Researcher: The target is the NETI motif-containing protein from Bacillaceae.

Target sequence: MNKKGFIHMTRKKQFEVQENESIDECLNRIMQEGYMPIRRIEKPIFKEIKQGNKVTYEPAGRHTVFEGIKNV

Starting antibody Fv, numbered sequentially along each chain: VH: QVQLQESGPGLVKPSETLSLTCSVSGASSKNYLWIWIRQPAGKGLEWIGRFFSFGGTDYNPSLRSRVTMSVDTSKNQFSLKLTSVTAADTAVYYCARSDFLDSPSSFLEYWGQGTLVTVSS VL: DIQMTQSPATLSASVGDRVSITCRASQSIDDLLAWYQQKPGKAPKLLIYKASTLESGVPSRFSGSGSGSEFTLTISSLQPDDFAIYYCQQGDDSPLTFGQGTKVEIK

This is the structural model for those sequences.
């Protein structure tokens, strides 16, 4: 491998806790997808608001997201 | 309130395996993410790795070929094995835990008191 | 690996002084930085997480600031209990690395 062509050492992915999913079920799903959960993130939810041809965004709540790293 | 306690032999011979166990006590939620850190005398802190209780591992590349971590959920114990030790592995070893669900997992809220492991003939 | 560089290595100060310790990351880590205090013979103690959030039970004279790649720990009025070694740690990417430490000692 060319030394300058490779720089990434980890693979991260975010997993949202789904509406009908418990925390344990989400953590299990993350593991089943080949990831290890490493961090919890609280993310704001925004909804799109259209006023004529203008689009804006406003807060619509918060939800739990996990960050995982790929097992390998 | 949450307390971590490292245990294991304080003296290990070169080329043998260092084995440590971390036991947890006190009121706590679920134990998802476990960490080992070490500190040679008079030196800084070195992250050894982390273990997710359902089986995921993430080891420091400098130690990966020699490190194994595991958990015994029935005993609420977290273990470290480091093979083929040399004098360079002499350090105070800390177990630590992130309360993953209540705070960001990158922070080490709970630390054991540390246990000195000396590698010597 | 993300390298964390602290300065100064040693800081001599008097009780009541305002002191600051700097931590620089070799790449952006957003706000994923923690500060720890370590006294002789004891484990590190978490002071600050997410760059600026004070851990429960930590005196308000401690504060943290910064984002991206440069961070500062400030003690607004140094107390006798504050003479210790301070470490930063990045929480962004594995391996989770620490700064080399800053010793705060009495002048």
């Amino acid at each position: 491998m060319n030394k300058k062509g490779f720089i990434h050492m980890t693979r991260k992915k975010q997993f949202e806790v789904q509406e009908n999913e418990s925390i344990d079920e989400c953590l299990n799903r993350i593991m089943q997808e080949g990831y290890m959960p490493i961090r919890r993130i609280e993310k704001p939810i925004f909804k799109e608001i259209k006023q004529g041809n203008k689009v804006t965004y406003e807060p619509a709540g918060r939800h739990t997201v996990f960050e995982g790293i790929k097992n390998v | 309130q949450v307390q971590l306690q490292e245990s294991g032999p304080g003296l290990v011979k070169p080329s043998e395996t260092l084995s440590l166990t971390c036991s947890v006590s006190g009121a706590s939620s679920k134990n998802y993410l476990w960490i080992w850190i070490r500190q040679p005398a008079g030196k800084g802190l070195e992250w050894i790795g982390r273990f997710f209780s359902f089986g995921g591992t993430d080891y420091n590349p400098s130690l990966r070929s020699r490190v194994t971590m595991s958990v015994d959920t029935s005993k609420n114990q977290f273990s470290l094995k480091l093979t083929s030790v040399t004098a360079a592995d002499t350090a105070v070893y800390y177990c630590a835990r992130s309360d993953f669900l209540d705070s960001p997992s990158s922070f080490l809220e709970y630390w054991g008191q540390g246990t000195l492991v000396t590698v010597s003939s | 690996d993300i390298q964390m560089t602290q300065s100064p290595a040693t800081l001599s100060a008097s009780v009541g002084d305002r002191v600051s310790i700097t931590c620089r990351a070799s790449q952006s880590i957003d706000d994923l930085l923690a500060w720890y205090q370590q006294k002789p013979g004891k484990a590190p103690k978490l002071l600050i997480y997410k760059a600026s959030t004070l851990e429960s039970g930590v005196p308000s004279r401690f504060s943290g600031s910064g984002s991206g790649s440069e961070f500062t720990l400030t003690i607004s009025s140094l107390q006798p209990d504050d003479f210790a070694i301070y470490y930063c740690q990045q929480g962004d990417d594995s391996p989770l690395t620490f700064g080399q430490g800053t010793k705060v000692e009495i002048k």

Modeller: All structures and effects on binding here are computed predictions, not laboratory measurements.

Researcher: What happens with heavy-chain Gly56Ser + Leu101Trp?

Modeller: It ranks far worse. In the baseline, Gly56 grazes target Met31, Met36 and Asn71, while Leu101 rests on target Phe66 and makes a backbone hydrogen bond to Arg40. The variant has no reliable pose, so contacts cannot show which substitution is responsible.

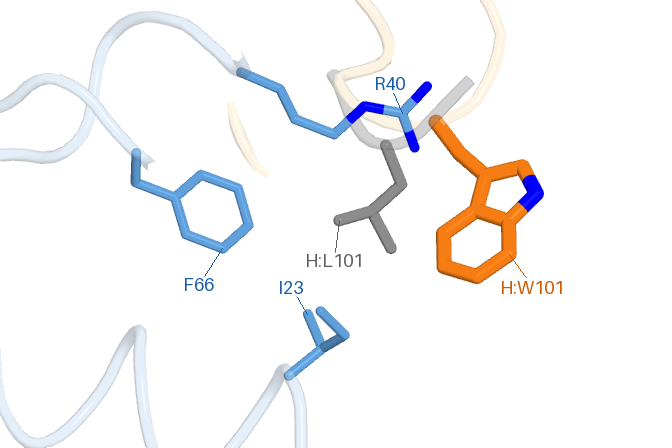
Heavy-chain Leu101Trp overlaid on the earlier pose near target Ile23, Arg40 and Phe66, with the old side chain gray, the new orange and target residues blue. Only one of the repeated predictions is pictured each time, with dashes for its possible hydrogen bonds; the discussion ignores those that don't recur across predictions.

Researcher: And heavy-chain Phe54Arg?

Modeller: The calculation favors it, making it the baseline. In CDR-H2, phenylalanine only brushed target Met31. Arginine forms a salt bridge with target Asp24, hydrogen-bonds to Asn28 and lies against Leu27, which heavy-chain Phe52 releases. A long aliphatic stem with a charged tip seems to suit this partly polar helix.

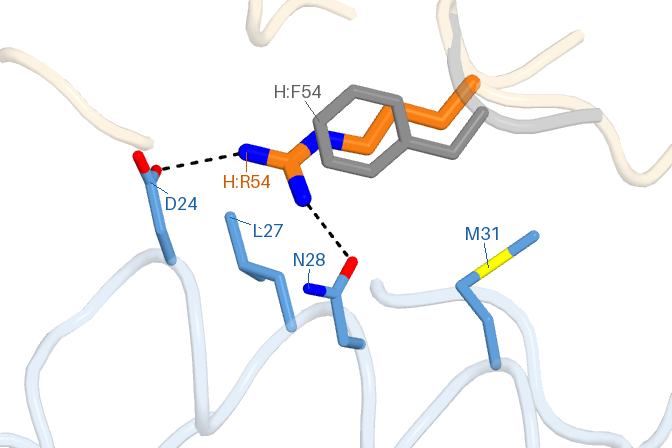
Heavy-chain Phe54Arg with target Asp24, Leu27, Asn28 and Met31.

Researcher: What about heavy-chain Phe52Leu + Gly55Val?

Modeller: That is strongly disfavored. Phe52 covered target Met31, Met36 and Pro37, with Gly55 just reaching the methionines. No dependable pose emerges afterwards. Losing the ring or stiffening the loop could matter, but neither is isolated.

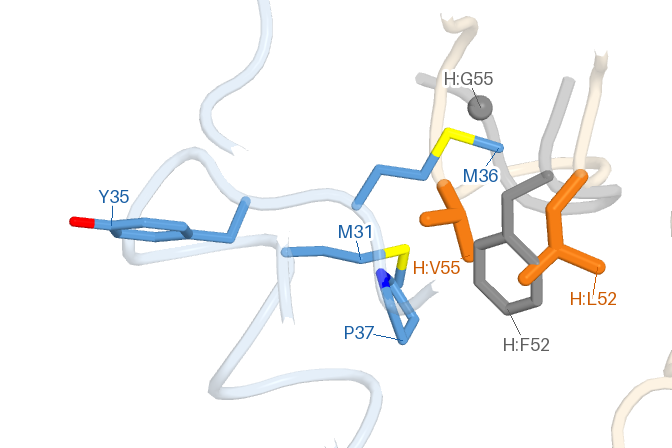
Heavy-chain Phe52Leu + Gly55Val near target Met31, Met36 and Pro37.

Researcher: How does heavy-chain Phe52Ser + Asp58Glu fare?

Modeller: It ranks worse. Serine keeps target Met36 but loses Met31 and Pro37, although heavy-chain Arg54 picks those up. Glu58 still touches target Ile69 but lacks aspartate's salt bridge with Arg11. Either loss could contribute.

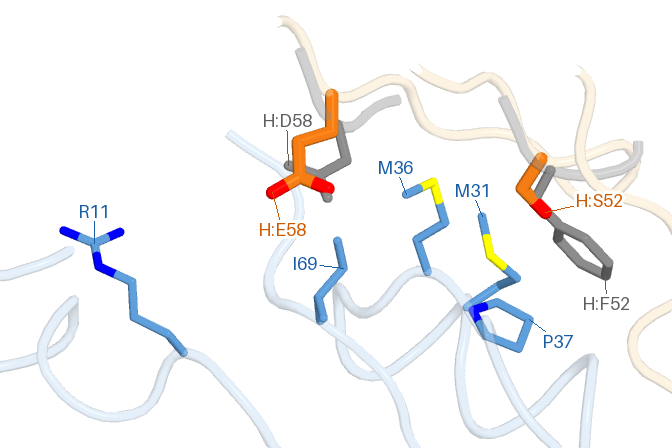
Heavy-chain Phe52Ser + Asp58Glu with target Arg11, Met31, Met36, Pro37 and Ile69.

Researcher: And heavy-chain Leu33Ile + Asp58Trp?

Modeller: This step ranks far worse. Leu33, in CDR-H1, sat against target Ile38, and Asp58 met Arg11 and Ile69. Tryptophan replaces charge with bulk, but without a trustworthy pose the cause stays open.

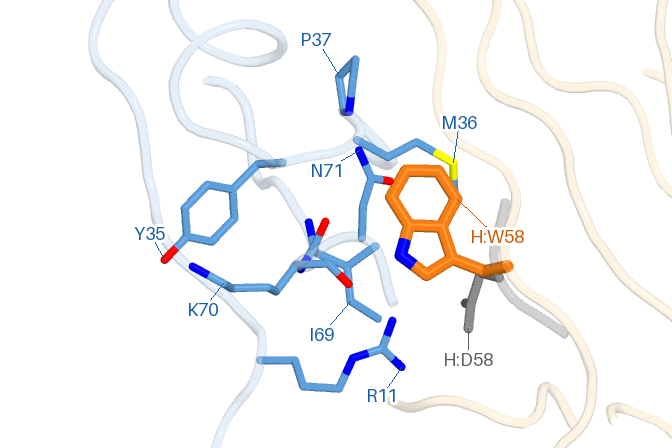
Heavy-chain Asp58Trp overlaid on the earlier pose near target Arg11, Met36 and Ile69.

Researcher: What of heavy-chain Phe52Tyr + light-chain Asp92Glu?

Modeller: The ranking is essentially unchanged, and the baseline stays. Tyrosine covers target Met31, Met36 and Pro37 as phenylalanine did. Glu92 preserves the salt bridge and backbone hydrogen bond with target Lys12. Keeping the ring and the charge appears sufficient.

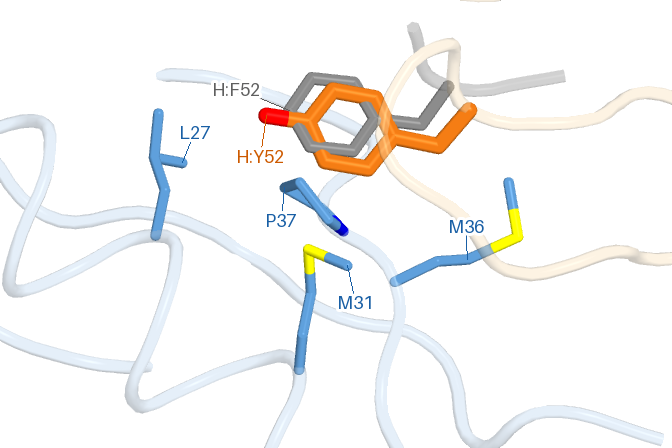
Heavy-chain Phe52Tyr with target Leu27, Met31, Met36 and Pro37.

Researcher: What does heavy-chain Asp58Ser do?

Modeller: The calculation heavily disfavors it. Serine gives up target Arg11 and Ile69 and merely skims Met36 and Asn71, while heavy-chain Leu33 loses target Ile38. Since this substitution stands alone, I infer that aspartate's size and charge help seat the loop.

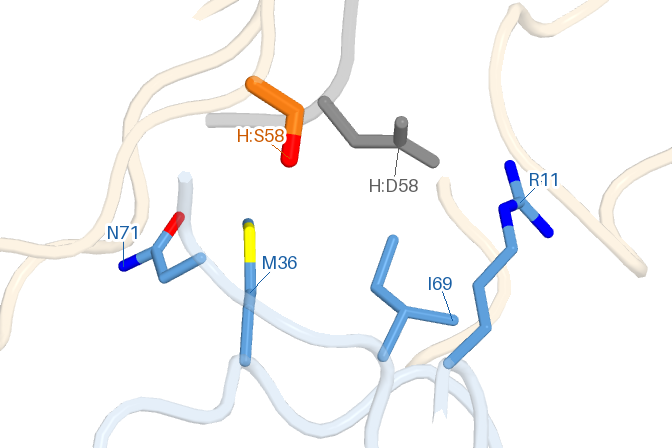
Heavy-chain Asp58Ser with target Arg11, Met36, Ile69 and Asn71.

Researcher: And heavy-chain Phe100Ile?

Modeller: It ranks about level, so it is not kept. In CDR-H3, isoleucine retains phenylalanine's contacts with target Pro37, Ile38 and Arg39, and adds Phe66. This patch apparently does not require an aromatic ring.

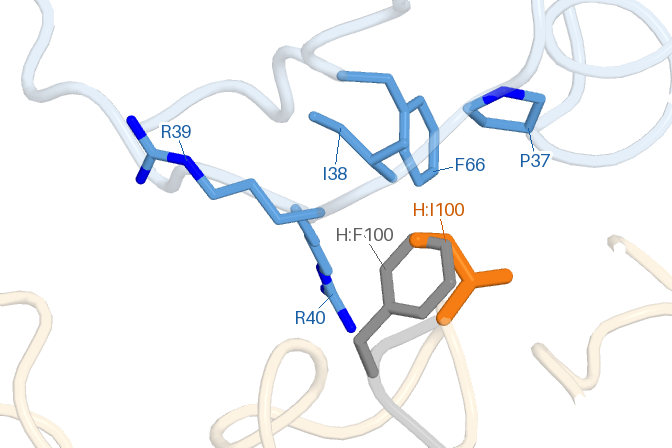
Heavy-chain Phe100Ile with target Pro37, Ile38, Arg39 and Phe66.

Researcher: How about heavy-chain Arg50Leu + Gly55Phe?

Modeller: The pair is disfavored. Phe55 spreads over target Leu27, Ile30, Met31, Met36 and Pro37, well beyond glycine's reach. But Leu50 keeps only Met36, where arginine also reached Ile38. Heavy-chain Leu33 loses target Ile38 too, and heavy-chain Asp58 loses its salt bridge. The new packing may not repay those disruptions.

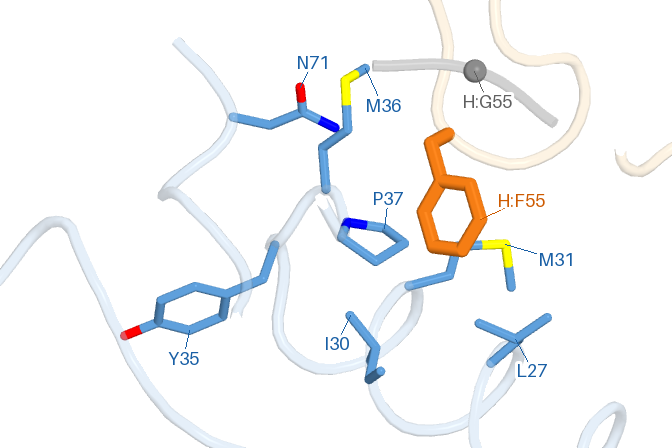
Heavy-chain Gly55Phe with target Leu27, Ile30, Met31, Met36 and Pro37.

Researcher: What comes of heavy-chain Leu33Phe + Phe100Leu?

Modeller: It ranks better, and both carry forward. Phe33 stays on target Ile38. Leu100 keeps target Pro37, Ile38 and Arg39 and adds Leu27 and Phe66. A better hydrophobic fit is plausible, though the credit cannot be divided. Heavy-chain Asp58 loses its salt bridge with target Arg11, so that bond itself seems dispensable.

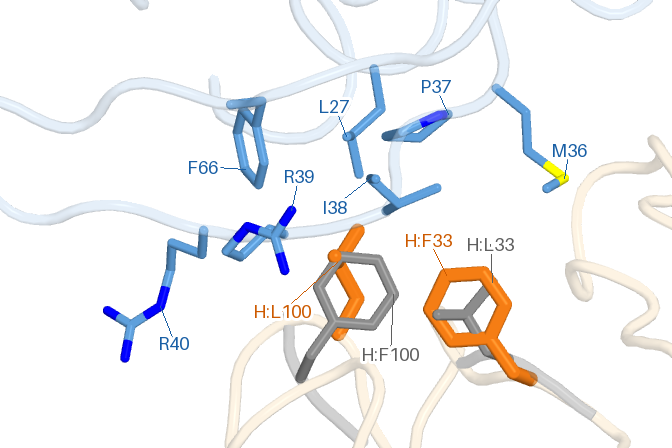
Heavy-chain Leu33Phe + Phe100Leu with target Leu27, Pro37, Ile38, Arg39 and Phe66.

Researcher: And heavy-chain Asn31Tyr + Pro104Lys?

Modeller: This step is favored and becomes the baseline. Tyr31 keeps asparagine's contact with target Leu27 and adds a hydrogen bond to Asp24, whose backbone heavy-chain Arg54 now also bonds. Position 104 has no persistent target contact before or after. Tyrosine offers the visible explanation, but lysine could act through loop shape.

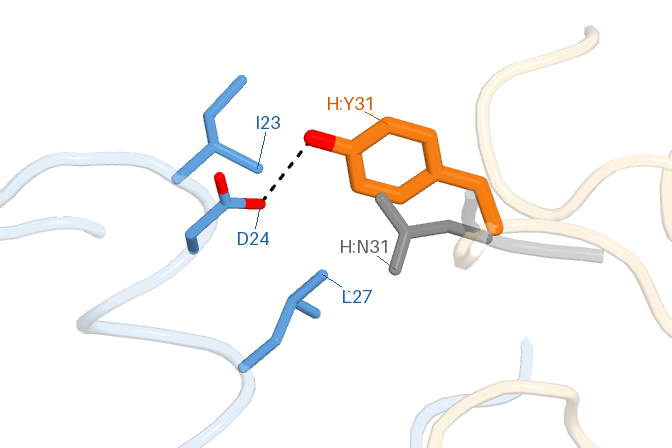
Heavy-chain Asn31Tyr with target Ile23, Asp24 and Leu27.

Researcher: What about heavy-chain Lys30Arg + light-chain Gly91Trp?

Modeller: It ranks worse. Lys30 formed a salt bridge with target Asp24, whereas arginine, despite the same charge, only grazes Asn28. Trp91 retains glycine's backbone hydrogen bond to target Arg39. The lost bridge is a likely cost, though tryptophan's bulk may contribute.

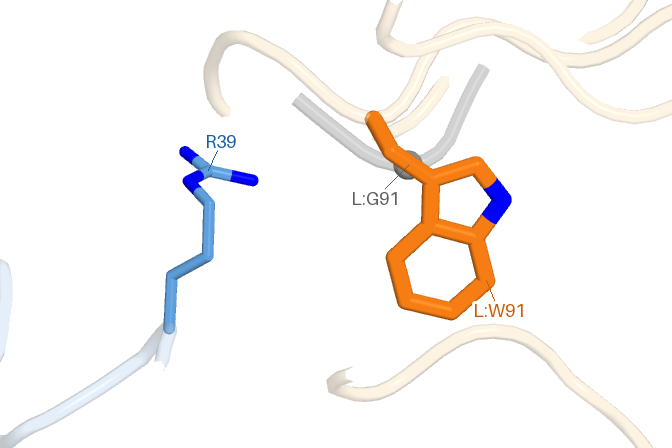
Light-chain Gly91Trp with target Arg39.

Researcher: And heavy-chain Phe52Leu + light-chain Gly91Asp?

Modeller: The calculation disfavors them. Asp91 keeps its backbone bond and gains a salt bridge with target Arg39, but Leu52 holds only Pro37, abandoning Met31 and Met36. Lost methionine coverage may outweigh the new charge pair.

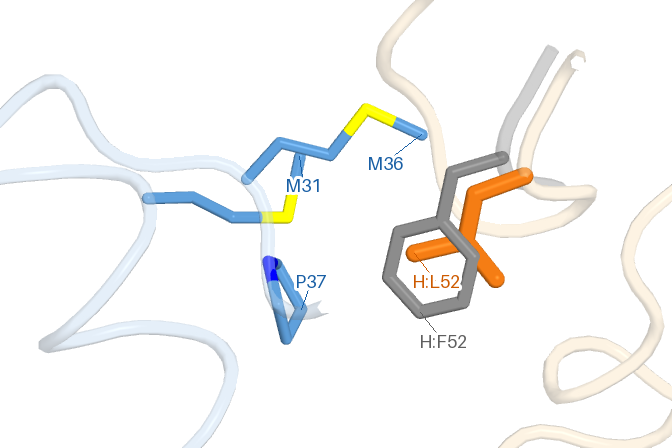
Heavy-chain Phe52Leu with target Met31, Met36 and Pro37.

Researcher: How does heavy-chain Tyr31Trp + light-chain Asp93Glu compare?

Modeller: It ranks worse. Tryptophan keeps target Asp24 and Leu27 and reaches Met31, but heavy-chain Arg54 loses its bonds to Asp24 and its contact with Leu27, perhaps through crowding. Glu93 also loses aspartate's salt bridge with target Arg11 and scarcely meets Lys12.

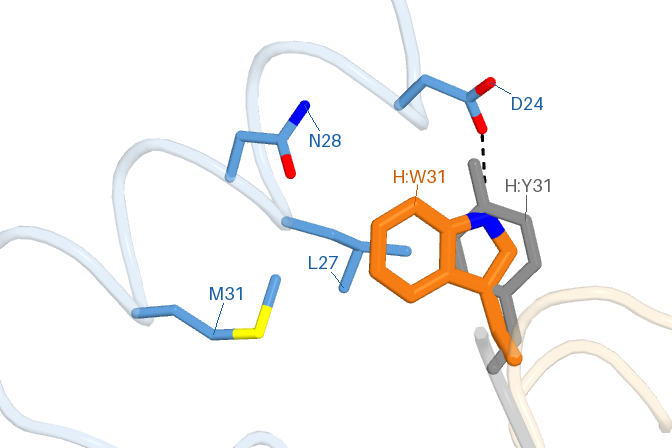
Heavy-chain Tyr31Trp near target Asp24, Leu27 and Met31, with the old binder overlaid on the new pose.

Researcher: What happens with heavy-chain Leu100Asp?

Modeller: That ranks far worse. Aspartate gains a salt bridge with target Arg40 but surrenders leucine's packing against Leu27, Pro37, Ile38, Arg39 and Phe66. Given that phenylalanine, isoleucine and leucine all fit, this site appears to need a hydrophobic side chain.

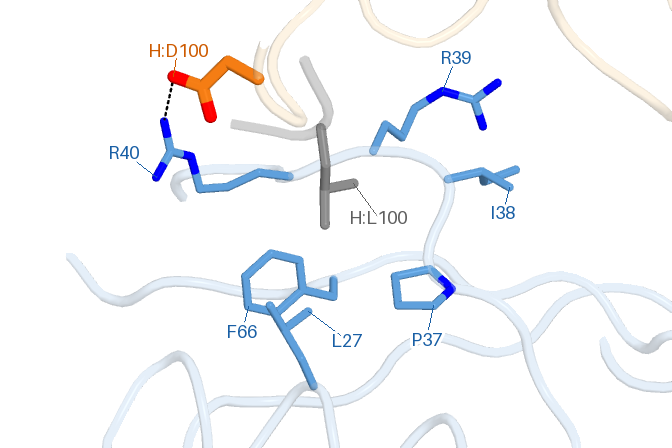
Heavy-chain Leu100Asp with target Leu27, Pro37, Ile38, Arg39, Arg40 and Phe66.

Researcher: And heavy-chain Ser105Arg + Ser106Arg?

Modeller: They are disfavored. Both serines lightly touched target Ile38 and Arg39. Arg105 finds no lasting partner, while Arg106 hydrogen-bonds to the backbone of target Arg40. Heavy-chain Arg54 loses its hold on target Asp24 and Leu27. Extra bulk and positive charge beside the target's arginines may shift the pose.

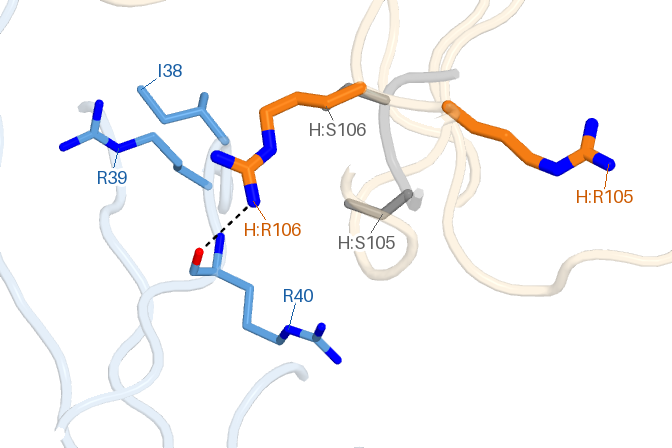
Heavy-chain Ser105Arg + Ser106Arg with target Ile38, Arg39 and Arg40.

Researcher: Which design is best overall?

Modeller: The one carrying heavy-chain Asn31Tyr + Leu33Phe + Phe54Arg + Phe100Leu + Pro104Lys. It ranks far better than the start, with a confidently predicted interface.

Its sequence: VH: QVQLQESGPGLVKPSETLSLTCSVSGASSKYYFWIWIRQPAGKGLEWIGRFFSRGGTDYNPSLRSRVTMSVDTSKNQFSLKLTSVTAADTAVYYCARSDLLDSKSSFLEYWGQGTLVTVSS VL: DIQMTQSPATLSASVGDRVSITCRASQSIDDLLAWYQQKPGKAPKLLIYKASTLESGVPSRFSGSGSGSEFTLTISSLQPDDFAIYYCQQGDDSPLTFGQGTKVEIK

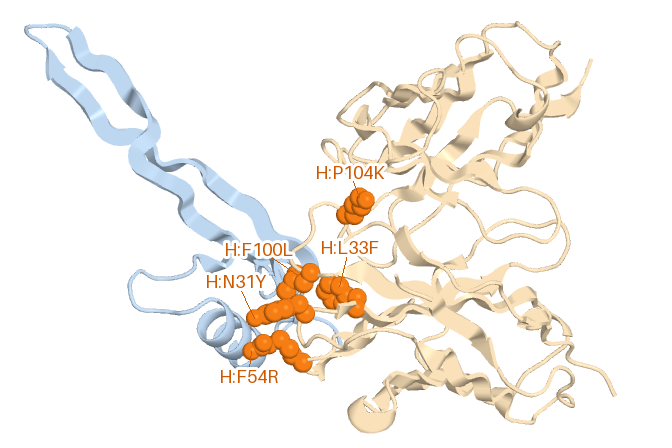
The final complex, with the target pale blue, the binder pale orange and side chains that differ from the start as orange spheres.

Researcher: What does this target want from a binder?

Modeller: The predictions favor a hydrophobic center with polar partners around it. In the center, heavy-chain position 100 needs a nonpolar side chain for the patch around target Pro37 and Phe66, with Leu101 alongside. An aromatic ring at heavy-chain 52 appears to suit target Met31 and Met36, while heavy-chain Phe33 and Arg50 cover target Ile38.

At the target's helix, the calculation favors heavy-chain Arg54, accompanied by Lys30 and Tyr31, all engaging target Asp24. Heavy-chain 58 does best as aspartate, beside target Ile69. Acidic light-chain residues 92 and 93 complement target Lys12 and Arg11.

The clearest things to avoid are aspartate at heavy-chain 100 and serine at heavy-chain 58. Paired substitutions also caution against shrinking heavy-chain Phe52, enlarging the CDR-H2 glycines or putting arginines at heavy-chain 105 and 106. Here, new contacts tend not to improve predicted binding when they cost the central packing or the hold on target Asp24.